The target is the type VI secretion system spike protein VgrG3-like C-terminal domain-containing protein from Bacillales.

Target sequence: MNSFLSYLKNASPSTYNALKGHTPGSSGFNSAWKQLAQTNAKQFDALQHGFIKQSHYDPAANSIKNSLGIDINKYSPAVQNVLWSTAVQHGSGGALNVFRNAGIRSGMSEAEIIQRVYAERGANNGQKYFSRSSSQVRQSVVNRFQREMQDALKMLGG

Starting minibinder: FEEILRYFLSILKDYGISRTDEQLRQIRDAERRFGAGDSDSPADKNEFFNELMEILYDPLSKNPALQLHLDVLPADFQ

Predicted starting complex, target first:
Amino acid sequence: MNSFLSYLKNASPSTYNALKGHTPGSSGFNSAWKQLAQTNAKQFDALQHGFIKQSHYDPAANSIKNSLGIDINKYSPAVQNVLWSTAVQHGSGGALNVFRNAGIRSGMSEAEIIQRVYAERGANNGQKYFSRSSSQVRQSVVNRFQREMQDALKMLGG
Amino acid sequence: FEEILRYFLSILKDYGISRTDEQLRQIRDAERRFGAGDSDSPADKNEFFNELMEILYDPLSKNPALQLHLDVLPADFQ
Repeated sequence: MNSFLSYLKNASPSTYNALKGHTPGSSGFNSAWKQLAQTNAKQFDALQHGFIKQSHYDPAANSIKNSLGIDINKYSPAVQNVLWSTAVQHGSGGALNVFRNAGIRSGMSEAEIIQRVYAERGANNGQKYFSRSSSQVRQSVVNRFQREMQDALKMLGG
Repeated sequence: FEEILRYFLSILKDYGISRTDEQLRQIRDAERRFGAGDSDSPADKNEFFNELMEILYDPLSKNPALQLHLDVLPADFQ
């Protein structure tokens, strides 16, 4: 939470001021948060997404460009959303590892990129990237990855 | 791991999210499983948080604002 509050100091001082008087995790803080989400929904949504972009997506995209020579920002929203989801779930460094291990390279179709990334995220029935997770959680993430892959392929076509 | 769980549950409480007995069992098992390791690396904290999110996937999938609130937390897992 402290990283997000630091982001808000410059991105929206009024939003920061609404939250700064409360201890993160307290009922007062969570109530102020919910009020922002209800009364300033579009602005607060954009601030939260802007923070996640800066903290997860942008570092992941930059490391993939530097390490694999692929500029994900030039790809469709479907592929960008796949990187976004991968970076949030696995961290920005983990997203680089997933893309590298999936064998993503220049000249590959966007459909193949989507399929390879989701196959890698769920590798070994979730045992590769969710090794400390329960068997129930591993099965749940594998099932969710199949659904998300199909959604991304639809988005690509649409 | 206890601090991450406490924060997670505090937010769920203020959004009025109830948990089933099975979900509570899975949450307690996850805290025990991750807490039994000697590692609390950023990757371990992230995986623990992701397990909490997955256990509660059904109520979270119905509440996008809550998901987004929770998604700003991992940046602080140091």

All structures and outcomes here are computed predictions, and no binding has been measured.

## Variant 1: Y7→E

Y7, in the binder's first helix, lies against target M1, P24 and G25 and hydrogen-bonds to the G25 backbone. With glutamate in its place, the variant scores above the starting design and becomes the baseline.

E7 only grazes those residues, and binder S10 loses its backbone hydrogen bond to target N30. The contacts do not explain the gain, though glutamate may suit an exposed helical position better than tyrosine.

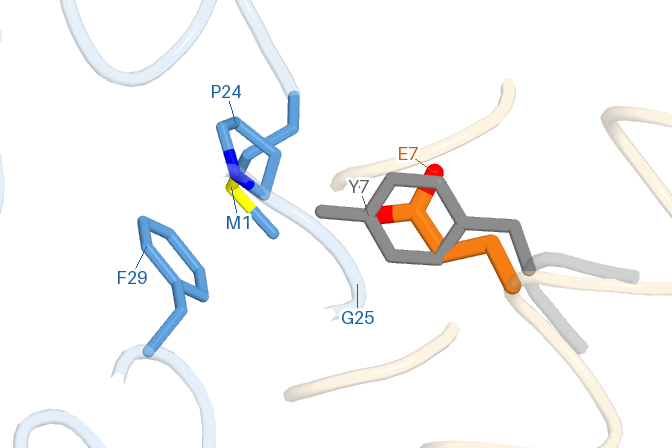
Y7→E near target M1, P24, G25 and F29, with the old side chain gray, the new one orange and the target's residues blue. Only one of the repeated predictions is pictured each time, with dashes for its possible hydrogen bonds; the text counts only contacts that most of the models share.

## Variant 2: D14→S + E47→K

Binder D14, in helix 1, touches and hydrogen-bonds to target N30, while its backbone bonds to target K34. Binder E47, in helix 3, rests on target F130 and R132 and hydrogen-bonds along the S131–S133 loop. Predicted affinity is higher with the pair, and both substitutions join the baseline.

S14 keeps the N30 contact and the K34 bond but gives up the hydrogen bond to N30. K47 leaves the loop and only brushes target Y129. Meanwhile, binder S10 regains its backbone bond to N30, and binder E51 gains a bond to target S133. E51 may be taking over part of the role of E47, but neither substitution can be credited separately.

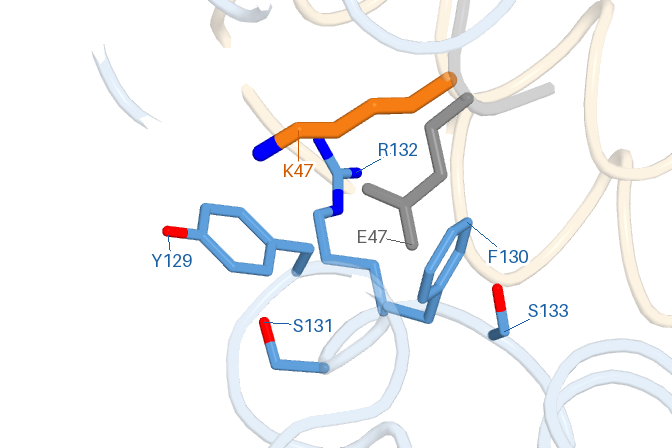
E47→K beside target Y129, F130, S131, R132 and S133.

## Variant 3: F49→K

Binder F49 sits in helix 3 and has no lasting contact with the target. Lysine here is predicted to destabilize the complex greatly, so the baseline keeps phenylalanine.

K49 does not engage the target either, but packing is lost between binder N50 and target Q89, and between binder L73 and target M1. The aromatic ring probably supports the binder's own fold, a job that a charged side chain would do poorly.

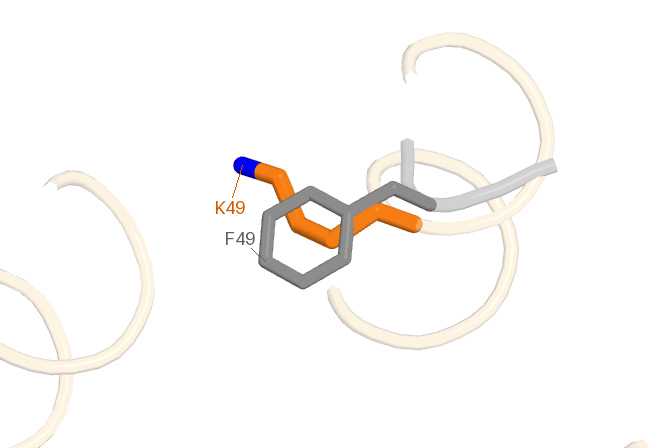
F49→K, with no target residue near enough to draw.

## Variant 4: N50→D + E54→A

In binder helix 3, N50 touches target Q89 and hydrogen-bonds to its backbone. Binder E54 lies across target V137, S140 and V141, with a hydrogen bond to S140 and a salt bridge to R144. The variant scores far below the baseline and is dropped.

No reliable bound arrangement emerges, so new contacts cannot be read. Aspartate lacks the hydrogen-bond donor of asparagine, and alanine cannot form a salt bridge; either loss could matter.

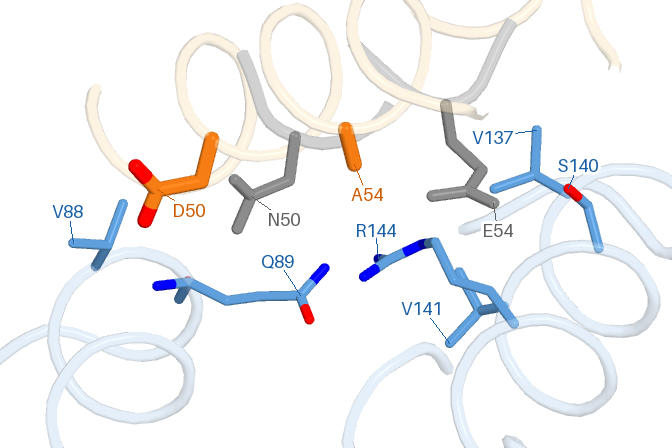
N50→D + E54→A overlaid on the baseline pose, near target Q89, V137, S140, V141 and R144.

## Variant 5: N50→S + V72→I

Binder N50 bonds to the backbone of target Q89, while V72, in binder helix 4, fills a largely hydrophobic pocket of target M1, F4, W33, Q48, F51 and I52. Together the substitutions are predicted to be harmless but offer no clear gain, and the baseline stays.

S50 makes only glancing contact with Q89, I72 meets the same pocket residues, and binder D71 settles against target V88. The pocket appears to have room for an extra methyl group in this setting, although opposing effects could be cancelling.

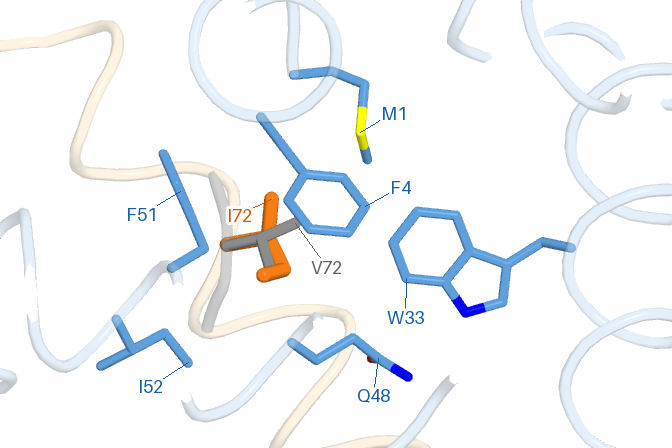
V72→I among target M1, F4, W33, Q48, F51 and I52.

## Variant 6: S61→E

S61, late in binder helix 3, has no regular partner on the target. The glutamate variant is predicted to bind much more weakly and is not kept.

Its placement on the target is uncertain, and there is no lost S61 contact to blame. A longer, charged side chain may disturb the way helix 3 leads into helix 4.

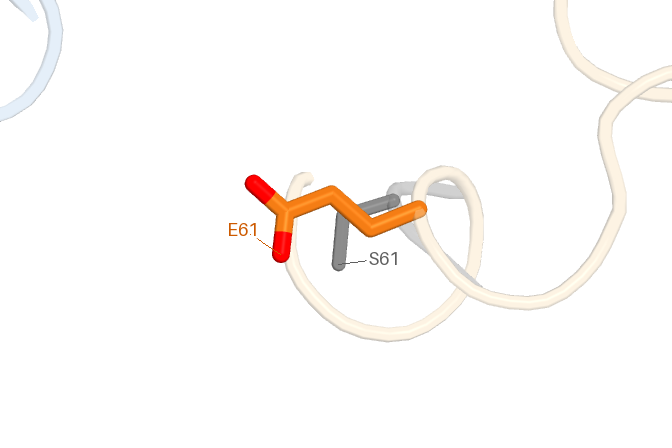
S61→E overlaid on the baseline pose, with no target residue in range.

## Variant 7: E3→K + D40→K

Neither E3, in binder helix 1, nor D40, in a binder loop, holds a contact with the target. Reversing both charges is predicted to be very harmful, and the acidic residues stay.

The lysines also remain clear of the target, so contacts offer no explanation. The added positive charge might upset electrostatics within the binder, or be unwelcome near a site bearing target K34, R132 and R144.

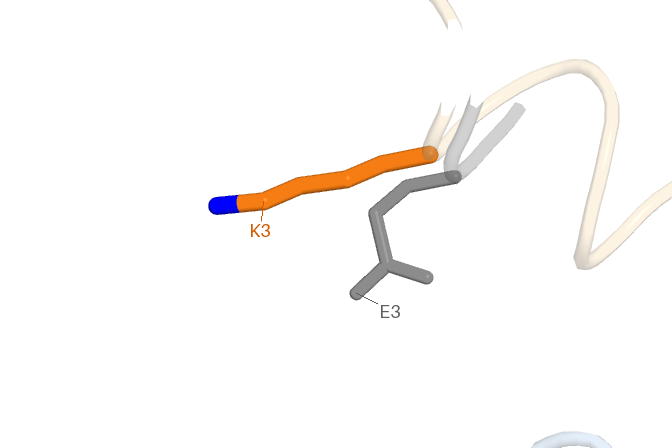
E3→K, with no target residue close enough to show.

## Variant 8: L60→S + V72→I

Binder L60, in helix 3, makes no consistent target contact, whereas binder V72 occupies the pocket around target F4, W33 and F51. This pair scores below the baseline and is set aside.

I72 keeps the pocket contacts, and S60 finds none. Binder Q26, L68 and D71 gain contacts with target Q136, I52 and V88, respectively, while binder E54, Y57 and L73 lose packing against target S140, R144 and M1. Since I72 is tolerated in variant 5, weaker internal support without L60 is a plausible cause, though it is not tested alone.

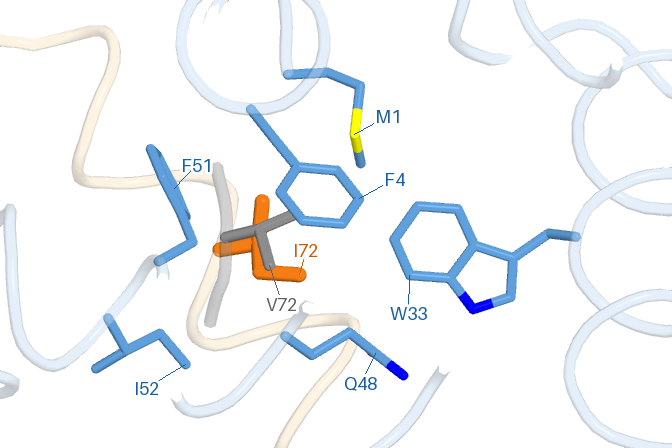
V72→I in the pocket of target M1, F4, W33, Q48, F51 and I52.

## Variant 9: F49→K + N50→S

Of these neighbors in binder helix 3, F49 stays off the target and N50 bonds to the backbone of target Q89. Predicted affinity is far lower, and the baseline is unchanged.

S50 hydrogen-bonds to Q89 and binder Q26 to target Q136, while binder D76 loses its bond to the target S3 side chain. K49 still has no target partner. Its effect alone in variant 3 suggests that it could account for this drop.

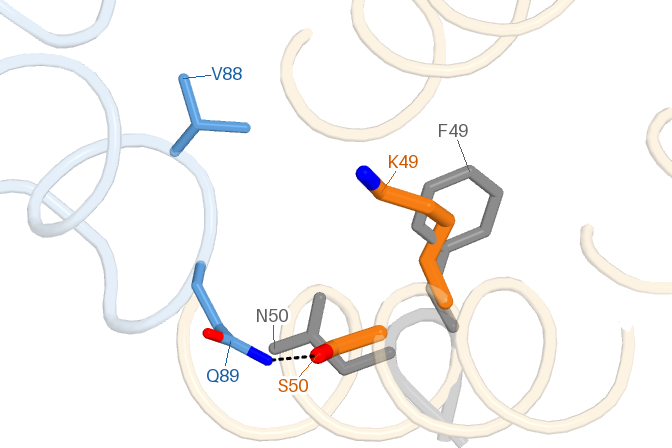
F49→K + N50→S near target V88 and Q89.

## Variant 10: D71→I

Binder D71, in helix 4, lightly brushes target I52 and V88. Isoleucine is predicted to destabilize the complex severely and is not carried forward.

Despite those hydrophobic neighbors, I71 forms no stable target contact. In binder helix 1, S10 loses its backbone bond to target N30, and S14 no longer rests against that residue. Position 71 may be partly exposed and better served by a polar group, with the substitution shifting how the binder sits.

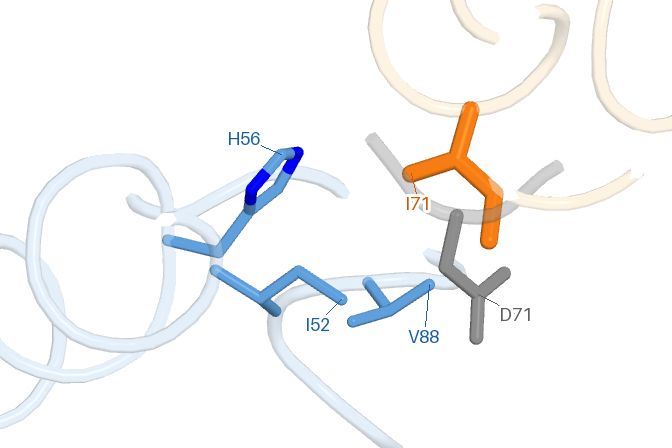
D71→I near target I52, H56 and V88.

## Variant 11: M53→S + P59→F

M53 and P59 both belong to binder helix 3, and neither touches the target consistently. The variant scores far below the baseline, which retains both residues.

The binder cannot be placed with confidence. Removing methionine may cost internal packing, and replacing proline may alter the shape of the helix, but these possibilities cannot be separated.

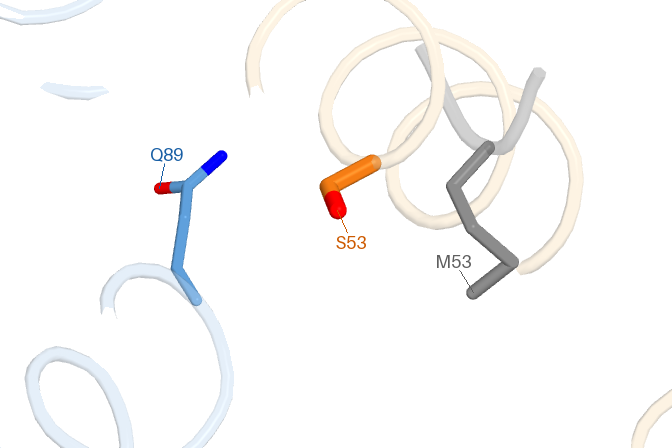
M53→S overlaid on the baseline pose, near target Q89.

## Variant 12: N50→D

Binder N50, which lies against target Q89 and bonds to its backbone, now changes alone. Aspartate is predicted to be very harmful and is rejected.

As in variant 4, no dependable bound pose results, so that outcome does not require E54→A. Asparagine and aspartate are nearly the same size, which points to chemistry: a negative charge with no hydrogen to donate would be a poor partner for a backbone carbonyl.

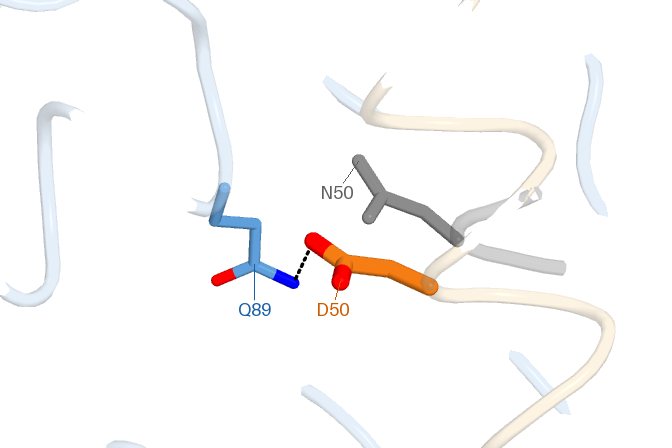
N50→D beside target Q89.

## Variant 13: F49→K + S61→E

Binder F49 and S61, both in helix 3, lack persistent target contacts. With the two replaced, the design is predicted to bind far more weakly, and the baseline stands.

Neither K49 nor E61 picks up a target partner. Each substitution is unfavorable alone, and together they leave net charge unchanged, which suggests local structural problems that balancing the charge cannot repair.

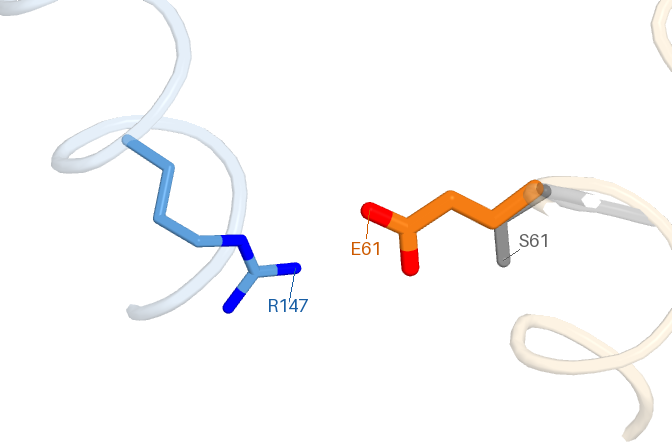
S61→E with target R147 nearby.

## Variant 14: F1→M + N50→S

F1, at the binder's N-terminus, has no settled target contact, and binder N50 bonds to the backbone of target Q89. This variant is predicted to bind more tightly, and both substitutions enter the baseline.

Binder M1 stays off the target, while S50 hydrogen-bonds to Q89. Serine is neutral and can donate a hydrogen bond, which may be why it fits where aspartate does not. However, N50→S brings no net gain in variant 5 and neither substitution is isolated, so the improvement belongs to the pair.

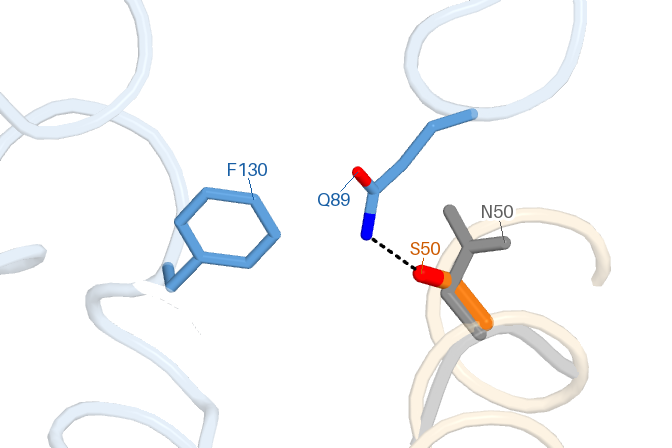
N50→S near target Q89 and F130.

## Variant 15: E22→M + L68→I

Binder E22, in helix 2, just reaches target Q136, and binder L68, in helix 4, nestles against target D45, Q48 and H49. Predicted affinity is much lower than for the new baseline, so neither substitution is kept.

The bound arrangement is too uncertain to show contacts. Isoleucine branches closer to the backbone than leucine and may fit this surface poorly, though losing the charge at position 22 could also contribute.

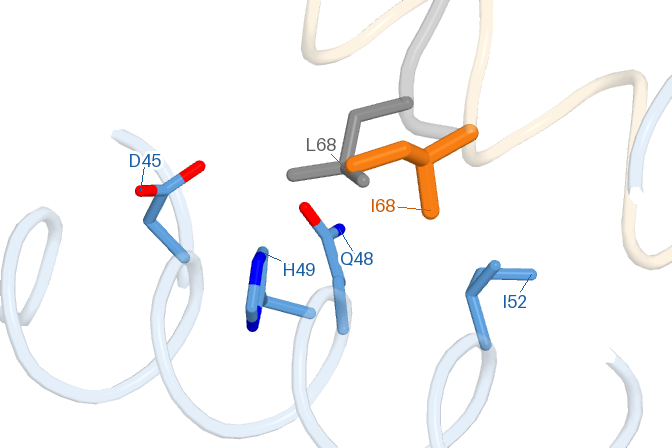
L68→I against target D45, Q48, H49 and I52.

## Variant 16: E7→A + E51→P

Binder E7 grazes target M1, P24 and G25. Binder E51 touches target S133 and V137 and hydrogen-bonds to S133 and the S134 backbone. The combination is predicted to destabilize the complex strongly and is discarded.

No trustworthy pose is found. Proline is the likelier cause, since it removes the bonding carboxylate and can distort helix 3, but a contribution from A7 is not excluded.

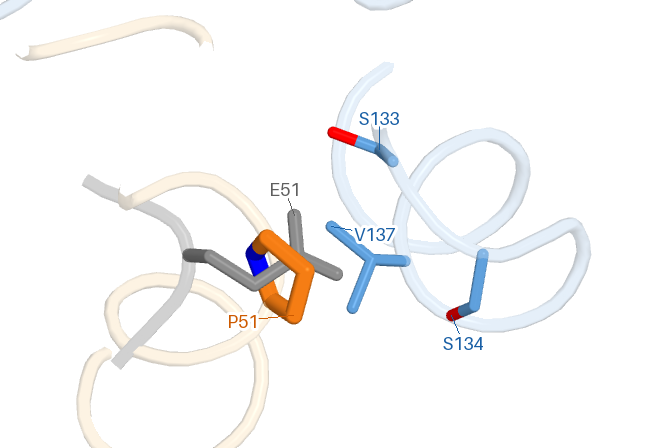
E51→P overlaid on the baseline pose, beside target S133, S134 and V137.

## Variant 17: Q67→L + V72→I

In binder helix 4, Q67 has no regular target partner, while V72 sits in the pocket around target F4, W33 and F51. The variant scores far below the baseline and is not adopted.

Its position on the target is unresolved. I72 fits the pocket in variants 5 and 8, so suspicion falls on the loss of a polar side chain at position 67, or on the combination in this baseline.

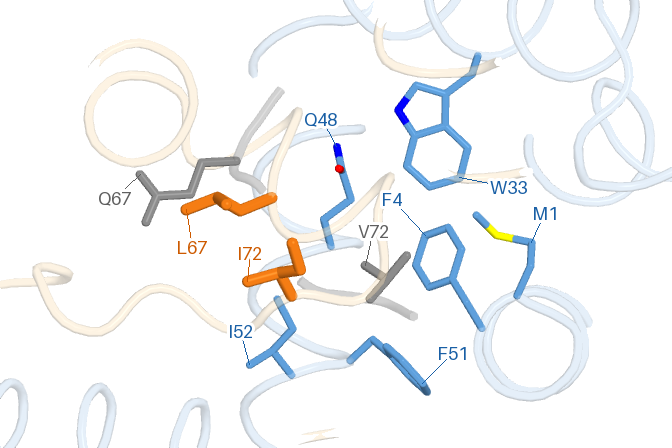
Q67→L + V72→I overlaid on the baseline pose, with target M1, F4, W33, Q48, F51 and I52.

## Variant 18: F49→K

Binder F49, still without a lasting target contact, is replaced in the baseline that now carries M1 and S50. The substitution is predicted to be very harmful, and phenylalanine stays.

K49 does not engage the target, and binder L73 loses its packing against target M1, as in variant 3. This repeated effect at a distance supports the idea that F49 helps hold the binder's helices in position.

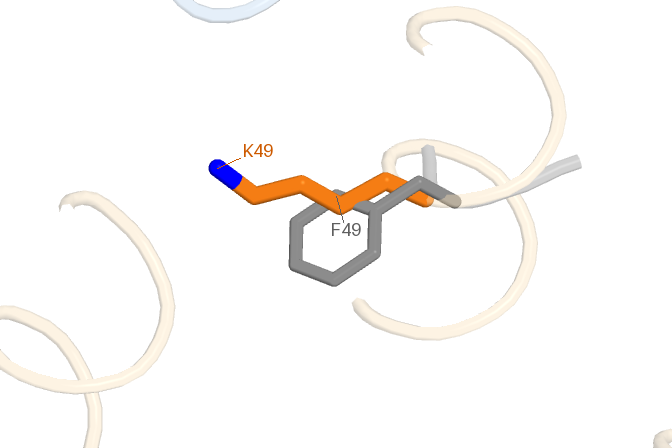
F49→K, with no target residue within drawing range.

## The best design

The best design is variant 14, which carries F1→M + Y7→E + D14→S + E47→K + N50→S. It scores far above the starting design, and its interface is predicted with confidence.

Final sequence: MEEILREFLSILKSYGISRTDEQLRQIRDAERRFGAGDSDSPADKNKFFSELMEILYDPLSKNPALQLHLDVLPADFQ

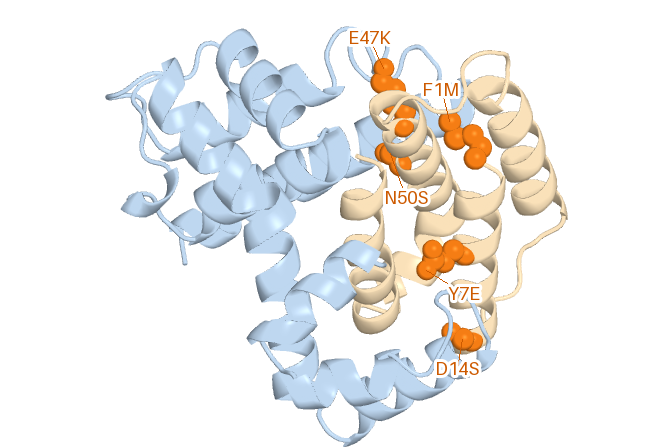
The whole final complex, with the target pale blue, the binder pale orange and the side chains that differ from the start as orange spheres.

## What the target wants from a binder

The predictions favor a hydrophobic anchor on binder helix 4. V72 fills the pocket of target M1, F4, W33, Q48, F51 and I52, flanked by binder L68, L73 and A75, and isoleucine at position 72 shows no advantage. Polar groups border this anchor: binder H69 bonds to target W33, binder D76 bonds to the target's N-terminal residues, and aspartate is preferred over isoleucine at binder position 71.

Helices 2 and 3 supply a more polar face. Binder D44 and E54 form salt bridges with target R132 and R144, binder F34 and Y57 lie against those same arginines, and binder E51 bonds to target S133 and S134. Binder Q26 and R33 add hydrogen bonds to target Q136 and R132. Target Q89 is met by small, neutral hydrogen-bond donors: binder N46, and serine or asparagine at position 50. On helix 1, binder S10 and S14 hold the stretch containing target G25, N30 and K34. Many of these roles rest on modelled contacts without a separate test, and the close starting contacts of binder Y7 and E47 appear dispensable.

The predictions disfavor aspartate at binder position 50, lysine at 49, glutamate at 61 and isoleucine at 71. Paired substitutions also caution against proline at 51, isoleucine at 68, leucine at 67, serine in place of M53 or L60, and reversing the charges of E3 and D40. Overall, they favor preserving both the interface and the residues that probably hold it in shape, above all the hydrophobic F49.